# Mutating a nanobody against a Treponema Hpt domain

Target, an Hpt domain-containing protein from Treponema phagedenis: MSMDKSTVLNASLALERLGGDTEIYDSLRKTFLEVYANDIEKSLKPVFSLPVSELFSDAEAAHVTHQLKGAALSIGAEKLGNLASEINNLLREQHTSTEQLIEQLTAMLNDLRKYYAQTRAALQA

Starting nanobody (VHH): QVQLQESGGGLVQAGGSLRLSCAASGSTSSIVETGWYRQAPGKEREFVAAIRKGGTLYYADSVKGRFTISRDNAKNTVYLQMNSLKPEDTAVYYCAVILLLGGFRVYWGQGTQVTVSS

A model of the two together, with the target as the first chain:
């Protein structure tokens, strides 16, 4: 089964990674919704409470994006998880905070808001 | 890492009660769910009950009204109070915790035998 990175929630892939353990997968989905119960600005406050330029030196922003990446991939939210990974990589690399990097991260954060909302909606359907 | 120590299993007559305990140690601040599962001989493991970090409780339909899950945060211990036990509740009961540490991770206890005689 190929991985479709444009898929909002690939439950089949997540189940396959869990060896078909549907009871654990159901628990992970419910847990994701409880951990990420709020709009992204509150759930990822370290990312959305600071100017974008300050995120490159902020350990909490890197931490919460790392957690979101792993949580999203664990449930098959591939688009969300992959974008969180790209953001986390950008934040962890020792970059100079240039105007180009700030614009890039701003655009990625806008997409993150969209994918996060889509993922939560898919889990609640 | 988290270590789980289960206790409270045993032999009981139908209609009786048992209280299972799951004591967690180690990186317990990362636990977002503790749950109980059971596996009877020749059957697949099934969900019994769970308590989430925020306090939300979940129960399998087969145990609703008879089993109660609870948590003592000071002792890092989750309990399963099992009342009105039936022979069909006979199984090895497993504690499992879900941690959020750069992703969801699941740790299992070793299991405790519950045997309900008719």
């Amino acid at each position: 089964m190929s991985m479709d990175k444009s898929t909002v929630l690939n439950a089949s892939l997540a189940l396959e990674r869990l060896g078909g353990d549907t009871e654990i997968y159901d628990s992970l989905r419910k847990t994701f919704l409880e951990v990420y119960a709020n709009d992204i600005e509150k759930s990822l406050k370290p990312v959305f409470s600071l100017p974008v330029s300050e995120l490159f030196s902020d350990a909490e922003a890197a931490h919460v994006t790392h957690q979101l990446k792993g949580a999203a991939l664990s449930i098959g939210a591939e688009k969300l998880g992959n974008l969180a990974s790209e953001i986390n990589n950008l934040l962890r690399e020792q970059h100079t905070s240039t105007e180009q990097l700030i614009e890039q991260l701003t655009a990625m954060l806008n997409d993150l808001r969209k994918y996060y909302a889509q993922t939560r909606a898919a889990l609640q359907a | 890492q988290v270590q789980l120590q289960e206790s409270g299993g045993g032999l009981v007559q139908a209609g009786g009660s048992l209280r299972l305990s799951c004591a967690a140690s180690g990186s317990t601040s990362s636990i977002v769910e503790t749950g109980w599962y059971r596996q009877a001989p020749g059957k697949e493991r099934e969900f019994v009950a769970a308590i989430r970090k925020g306090g939300t409780l979940y129960y399998a339909d087969s145990v609703k009204g008879r089993f109660t899950i609870s948590r003592d945060n000071a002792k890092n211990t989750v309990y399963l109070q099992m009342n009105s036990l039936k022979p069909e509740d006979t199984a090895v009961y497993y504690c499992a915790v879900i941690l959020l540490l750069g992703g969801f991770r699941v740790y299992w206890g070793q299991g405790t035998q519950v045997t309900v005689s008719s």

The site was mostly helical. It included the target's Ile24, Leu28, Phe32, Val35, Ala71 and Ile75, along with polar residues such as Ser27, Lys30, Thr31, Glu34, Gln67 and Ser74. The binder met it with all three CDR loops and part of its framework. Numbering runs sequentially along each chain, without an antibody scheme.

Every structure and effect reported here came from computational prediction, and none was measured. Each round mutated the binder and compared the variant with the best design so far.

## Round 1: Ile98→Lys

The binder's Ile98, in CDR3, rested against target Ser27 and Leu28. Changing it to lysine was predicted to impair binding severely. No reliable complex emerged, probably because a charged group was poorly accommodated beside the target's leucine.

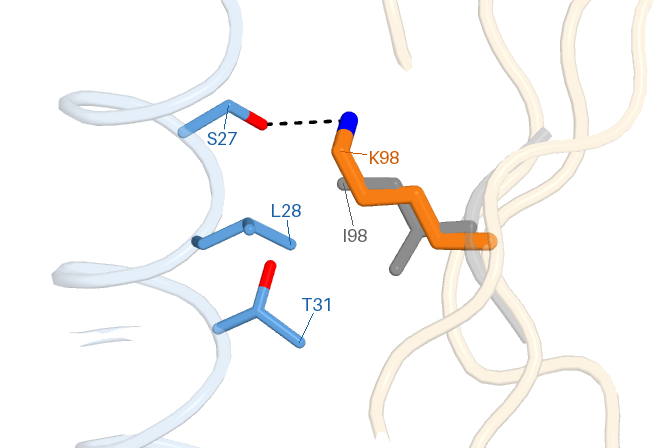
Ile98→Lys near target Ser27, Leu28 and Thr31, with the old side chain gray, the new one orange and the target blue. Dashes in these pictures mark polar contacts in a single prediction; a bond that most other predictions lack is treated as absent in the text.

## Round 2: Leu100→Ile/Gly103→Val

In CDR3, Leu100 lay against target Gln67 and made a backbone hydrogen bond with it, while Gly103 grazed target Gly70, Ala71 and Ser74. The double mutant was a far poorer predicted binder and could not be placed with confidence. Valine may have crowded the helix where glycine had fitted, though the two mutations were not separated.

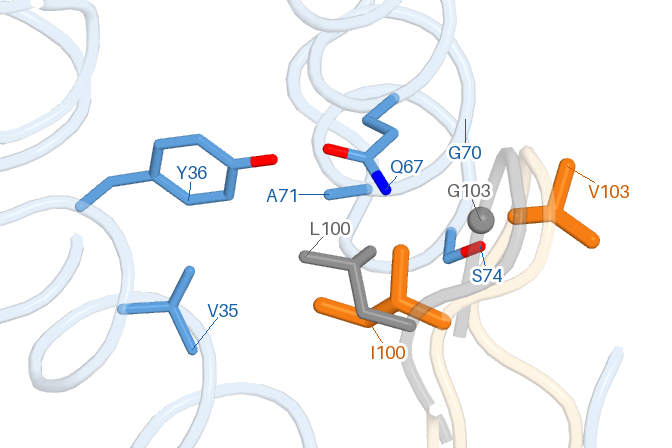
Leu100→Ile/Gly103→Val near target Gln67, Gly70, Ala71 and Ser74.

## Round 3: Tyr58→Val/Phe104→Leu

Tyr58 in CDR2 had no consistent partner. Phe104 in CDR3 nestled among target Leu28, Thr31, Phe32, Ala71, Ser74 and Ile75, with a backbone hydrogen bond to Ser74.

The variant was expected to be a weaker binder. Leu104 kept that bond and its packing with Leu28, Ala71 and Ser74, but lost the other three partners. Val58 found none, and the binder's Arg52 lost a hydrogen bond to target Thr31. An underfilled pocket seemed the likeliest cause.

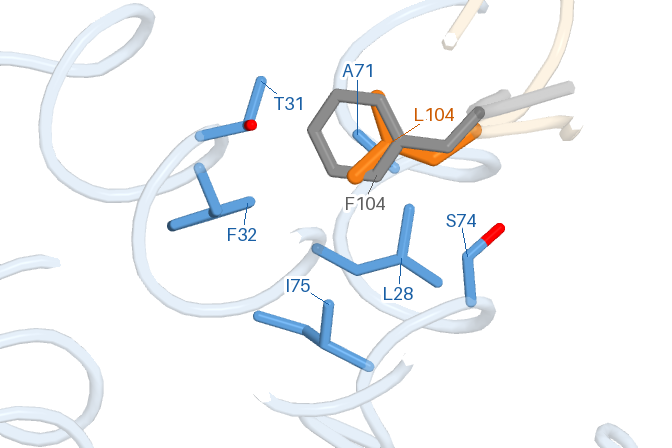
Phe104→Leu among target Leu28, Thr31, Phe32, Ala71, Ser74 and Ile75.

## Round 4: Gly103→Met/Phe104→Ala

These neighbors in CDR3 supplied a light contact with the target helix around Gly70 and the ring in the hydrophobic pocket. Predicted binding was greatly impaired, and no credible pose remained. Alanine would leave the pocket largely empty, and methionine would add bulk close to the helix. Either could have been responsible.

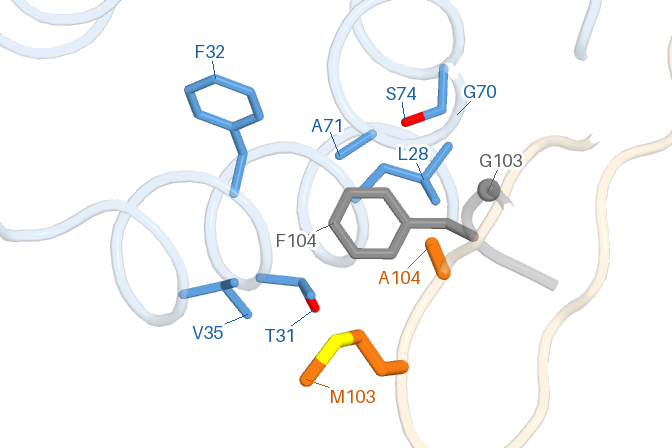
Gly103→Met/Phe104→Ala near target Leu28, Phe32, Gly70, Ala71 and Ser74.

## Round 5: Arg52→Gln/Phe104→Ile

Arg52 in CDR2 lay along target Lys30 and Glu34 and hydrogen-bonded to Thr31, while Phe104 occupied its pocket. The result was a much poorer predicted binder with an unresolved placement. Branched isoleucine probably could not reproduce the ring's broad packing, and the shorter glutamine may have added to the loss.

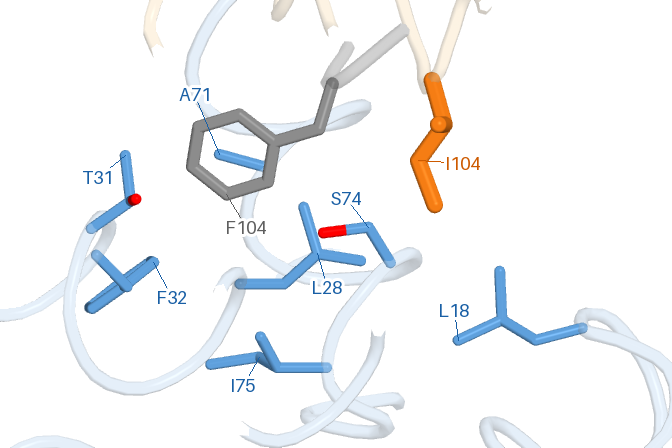
Phe104→Ile among target Leu28, Thr31, Phe32, Ala71 and Ile75.

## Round 6: Val32→Leu/Leu100→Ile

Val32 in CDR1 touched target Thr31 and Val35, and Leu100 held target Gln67. Together the mutations were predicted to impair binding. Both new side chains kept the same packing partners, but position 100 lost its backbone hydrogen bond, perhaps because branching near the backbone shifted the loop. Since Ile100 still allowed a defined complex here, Val103 became the stronger suspect in round 2.

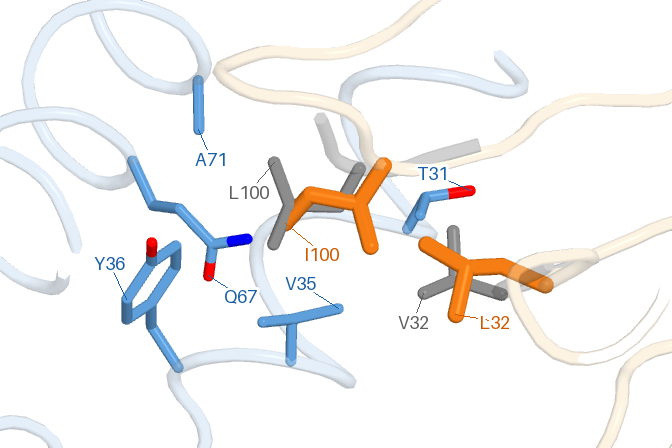
Val32→Leu/Leu100→Ile near target Thr31, Val35 and Gln67.

## Round 7: Glu33→Asp/Leu100→Glu

Glu33 in CDR1 hydrogen-bonded to target Thr31, and Leu100 met target Gln67 through both packing and a backbone bond. This variant was expected to be a far weaker binder, and it settled into no dependable pose. Losing leucine's nonpolar surface was one possible cause, and shortening the acid at 33 was another.

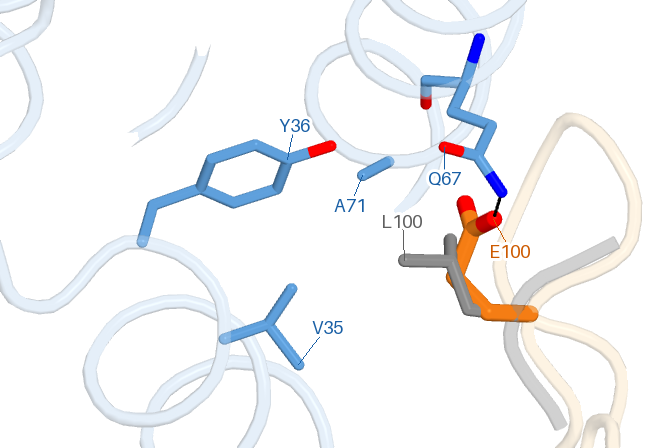
Leu100→Glu near target Val35, Tyr36, Gln67 and Ala71.

## Round 8: Glu33→Asp/Leu101→Ile

Glu33 again started with its hydrogen bond to target Thr31, while Leu101 in CDR3 only brushed target Gln67. The pair was predicted to improve binding, and both mutations were carried forward in the best design so far.

Asp33 and Ile101 touched those same partners only lightly, and the binder's Arg52 no longer packed against target Lys30, so the contacts did not explain the gain. Asp33 was evidently tolerated, which pointed to Glu100 as the problem in round 7.

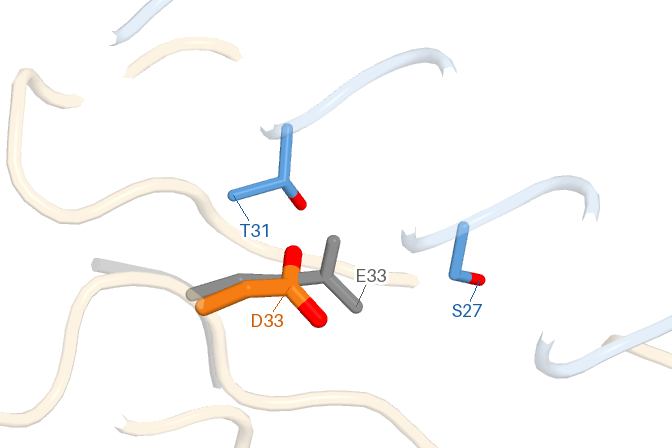
Glu33→Asp beside target Ser27 and Thr31.

## Round 9: Tyr58→His/Phe104→Tyr

By now Tyr58 hydrogen-bonded to target Glu34, and Phe104 still filled its pocket. The mutations gave a far poorer predicted binder with no trustworthy pose. Tyrosine's hydroxyl may have lacked room or a partner in the mostly nonpolar pocket, although His58 could also have disturbed the bond to Glu34.

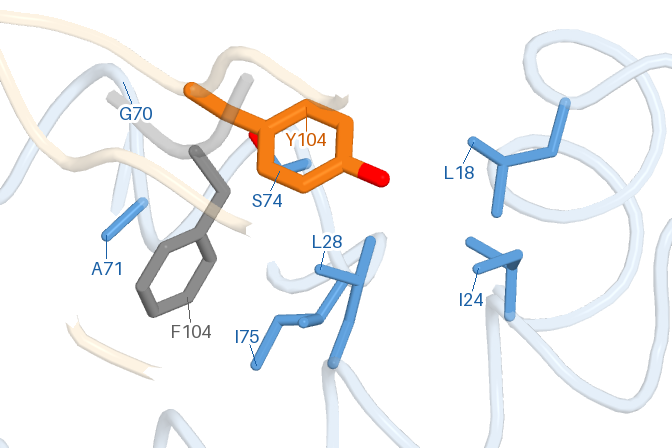
Phe104→Tyr, overlaid on the earlier design's pose, near target Leu18, Leu28, Ala71, Ser74 and Ile75.

## Round 10: Val32→Asp/Gly102→Thr

Val32 sat against target Thr31 and Val35, while Gly102 in CDR3 skimmed target His66, Gln67 and Gly70. A large loss of binding was predicted, and the complex became uncertain. Aspartate put a charge at a nonpolar contact, and threonine may have restricted a turn that needed glycine's flexibility.

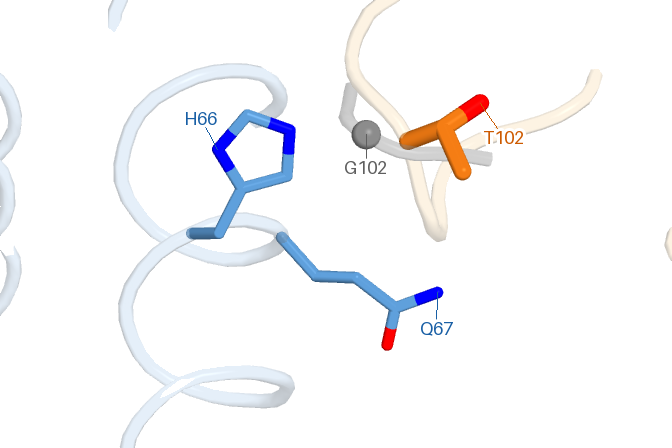
Gly102→Thr, overlaid on the earlier design's pose, beside target His66 and Gln67.

## Round 11: Asp33→Arg

Asp33 made only faint contact with target Thr31. With arginine there, the design was expected to be a weaker binder. The longer side chain reached target Ser27, Lys30, Thr31 and Glu34 but engaged none firmly. Its size, or its positive charge near Lys30, may have suited this spot less than either acid.

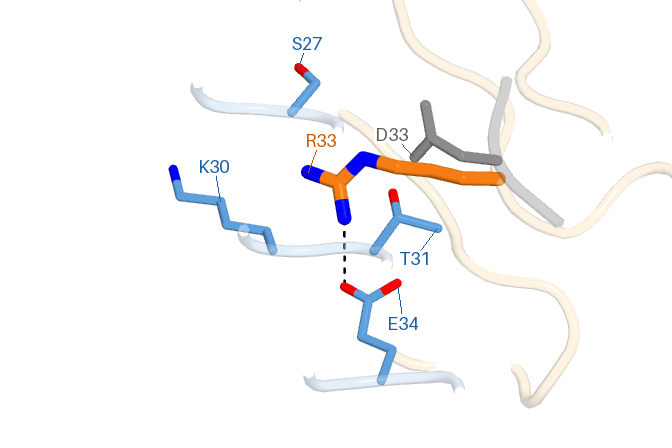
Asp33→Arg near target Ser27, Lys30, Thr31 and Glu34.

## Round 12: Gly102→His/Phe104→Tyr

Gly102 lay close to target His66, Gln67 and Gly70, and Phe104 was seated in the pocket beside target Leu28. Mutating both was predicted to impair binding sharply, leaving no convincing arrangement. The result echoed rounds 9 and 10, consistent with little tolerance for a hydroxyl at 104 or a side chain at 102, but neither was tested alone.

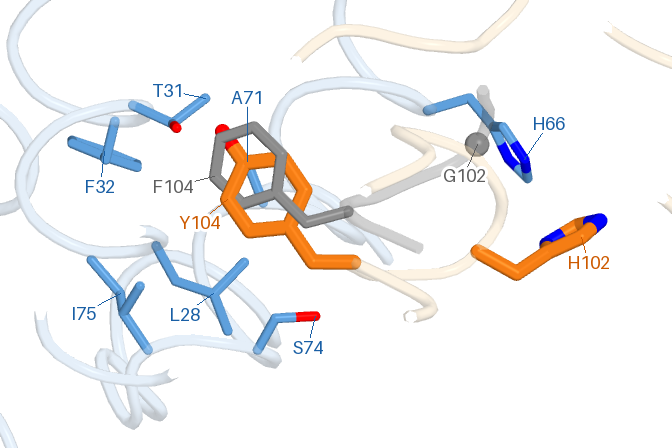
Gly102→His/Phe104→Tyr near target Leu28, Phe32, His66, Ala71 and Ile75.

## Round 13: Arg52→Glu/Leu100→Tyr

Arg52 now packed against target Thr31 and Glu34, hydrogen-bonding to the first and forming a salt bridge with the second. Leu100 remained on target Gln67. The variant was a much poorer predicted binder and had no well-defined pose. Glu52 would be expected to repel Glu34, and tyrosine may have been too large for leucine's place.

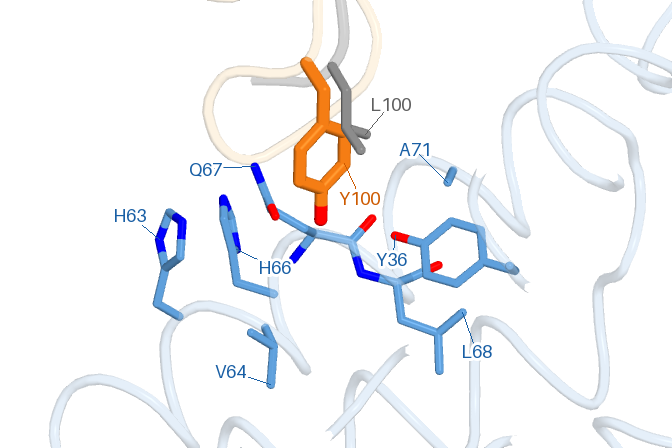
Leu100→Tyr, overlaid on the earlier design's pose, near target Tyr36, Val64, Gln67 and Leu68.

## Round 14: Arg52→His/Thr56→Trp

Both CDR2 residues leaned on target Glu34, with Arg52 also supplying the salt bridge and the bond to target Thr31. These mutations were predicted to impair binding.

His52 kept only the packing against Glu34, which Trp56 scarcely reached. The binder's Ile98 gained contact with target Thr31, but its Asp33 came close to the like-charged Glu34. Reduced CDR2 contact and that repulsion were both plausible causes.

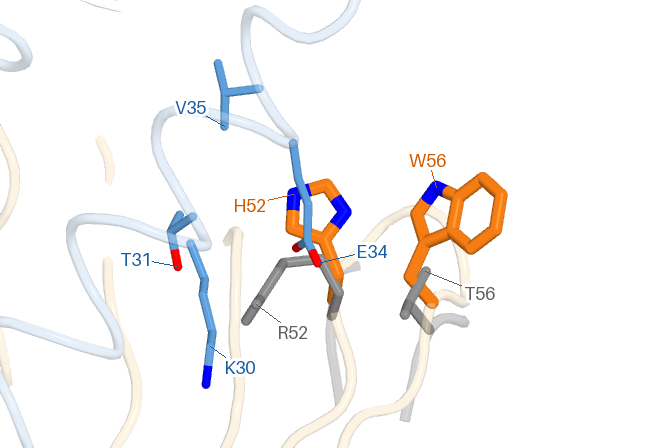
Arg52→His/Thr56→Trp near target Lys30, Thr31, Glu34 and Val35.

## Round 15: Ile98→Tyr/Gly103→Thr

Ile98 covered target Ser27 and Leu28, while Gly103 passed lightly over target Gln67, Gly70, Ala71 and Ser74. The design was expected to be a far weaker binder, and its position on the target was unclear. Both mutations added bulk and a hydroxyl where space was probably tight.

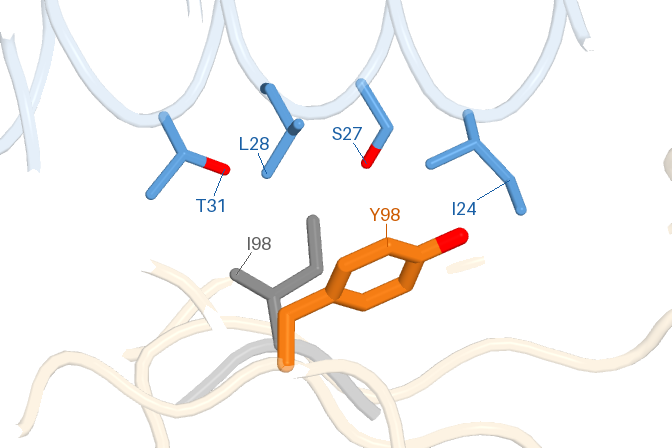
Ile98→Tyr near target Ile24, Ser27, Leu28 and Thr31.

## Round 16: Arg52→Phe

Arg52 held target Thr31 by a hydrogen bond and Glu34 by a salt bridge, and packed against both. Phenylalanine gave a better predicted binder, which became the best design so far.

The ring lay across target Lys30, Thr31 and Glu34, and the binder's Ile98 gained packing with Thr31. A broad nonpolar face on the carbon portions of these side chains apparently outweighed the lost polar bonds. Glutamine, glutamate and histidine offered less of that surface, though each had been paired with another mutation.

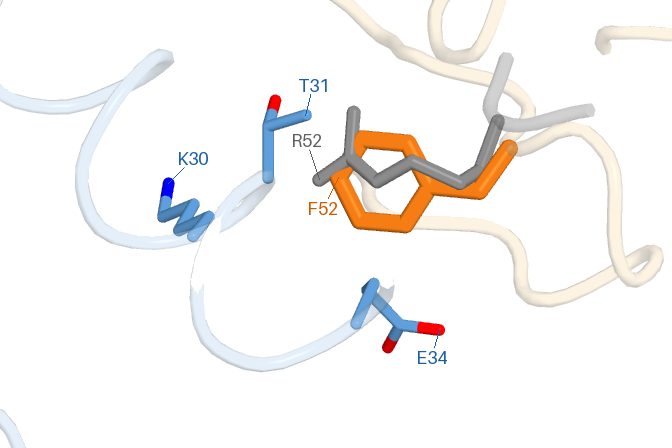
Arg52→Phe against target Lys30, Thr31 and Glu34.

## Round 17: Gly54→Ser/Tyr58→Asp

In CDR2, Gly54 had no lasting target contact, and Tyr58 packed against and hydrogen-bonded to target Glu34. The variant was expected to be a stronger binder, and both mutations were kept.

Ser54 now hydrogen-bonded to Glu34, while Asp58 formed a salt bridge with target Lys30. Giving each charged target residue a complementary partner probably helped, but the contributions were not separated.

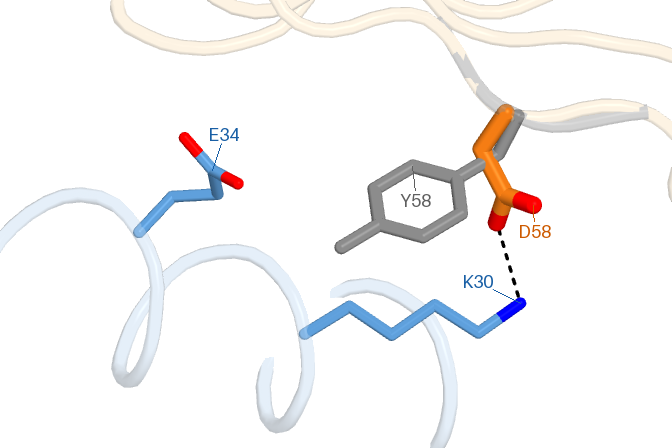
Tyr58→Asp near target Lys30 and Glu34.

## The final design

The best design overall came from round 17 and carried Glu33→Asp/Arg52→Phe/Gly54→Ser/Tyr58→Asp/Leu101→Ile. It was a far better predicted binder than the starting nanobody, with a confidently modelled interface.

Final sequence: QVQLQESGGGLVQAGGSLRLSCAASGSTSSIVDTGWYRQAPGKEREFVAAIFKSGTLDYADSVKGRFTISRDNAKNTVYLQMNSLKPEDTAVYYCAVILLIGGFRVYWGQGTQVTVSS

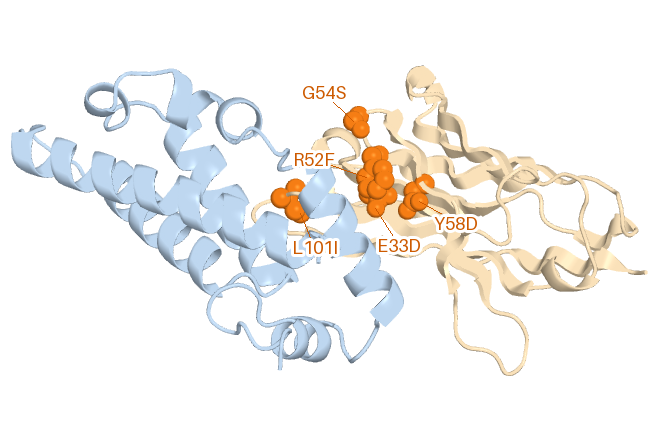
The whole final complex, with the target pale blue, the binder pale orange and side chains that differ from the start as orange spheres.

## What this target wants from a binder

The predictions favored a conserved hydrophobic core. The binder's Phe104 filled the pocket around target Leu28, Phe32, Ala71 and Ile75. Ile98 covered target Ser27, Leu28 and Thr31, Leu100 held Gln67, and Val32 met Thr31 and Val35. Every variant that altered these positions or the glycines at 102 and 103 was predicted to bind worse, although only Ile98 was changed alone.

Along the target's Lys30, Thr31 and Glu34, the predictions favored phenylalanine at binder position 52, small hydroxyl side chains at 54 and 56 for Glu34, and aspartate at 58 for Lys30. Asp33 hydrogen-bonded to target Thr31 in the final complex.

Other contacts were never tested by mutation. The binder's Tyr37, Val106 and Trp108 packed around target Ile24. Tyr37 also hydrogen-bonded to target Ser27, Phe47 made a backbone hydrogen bond with target Glu23, and Arg45 formed a salt bridge with target Asp21.

The predictions argued against lysine at binder position 98 and arginine at 33. Less directly, they disfavored charge at 32 or 100, an acid at 52, side chains at 102 or 103, and anything smaller or more polar than phenylalanine at 104.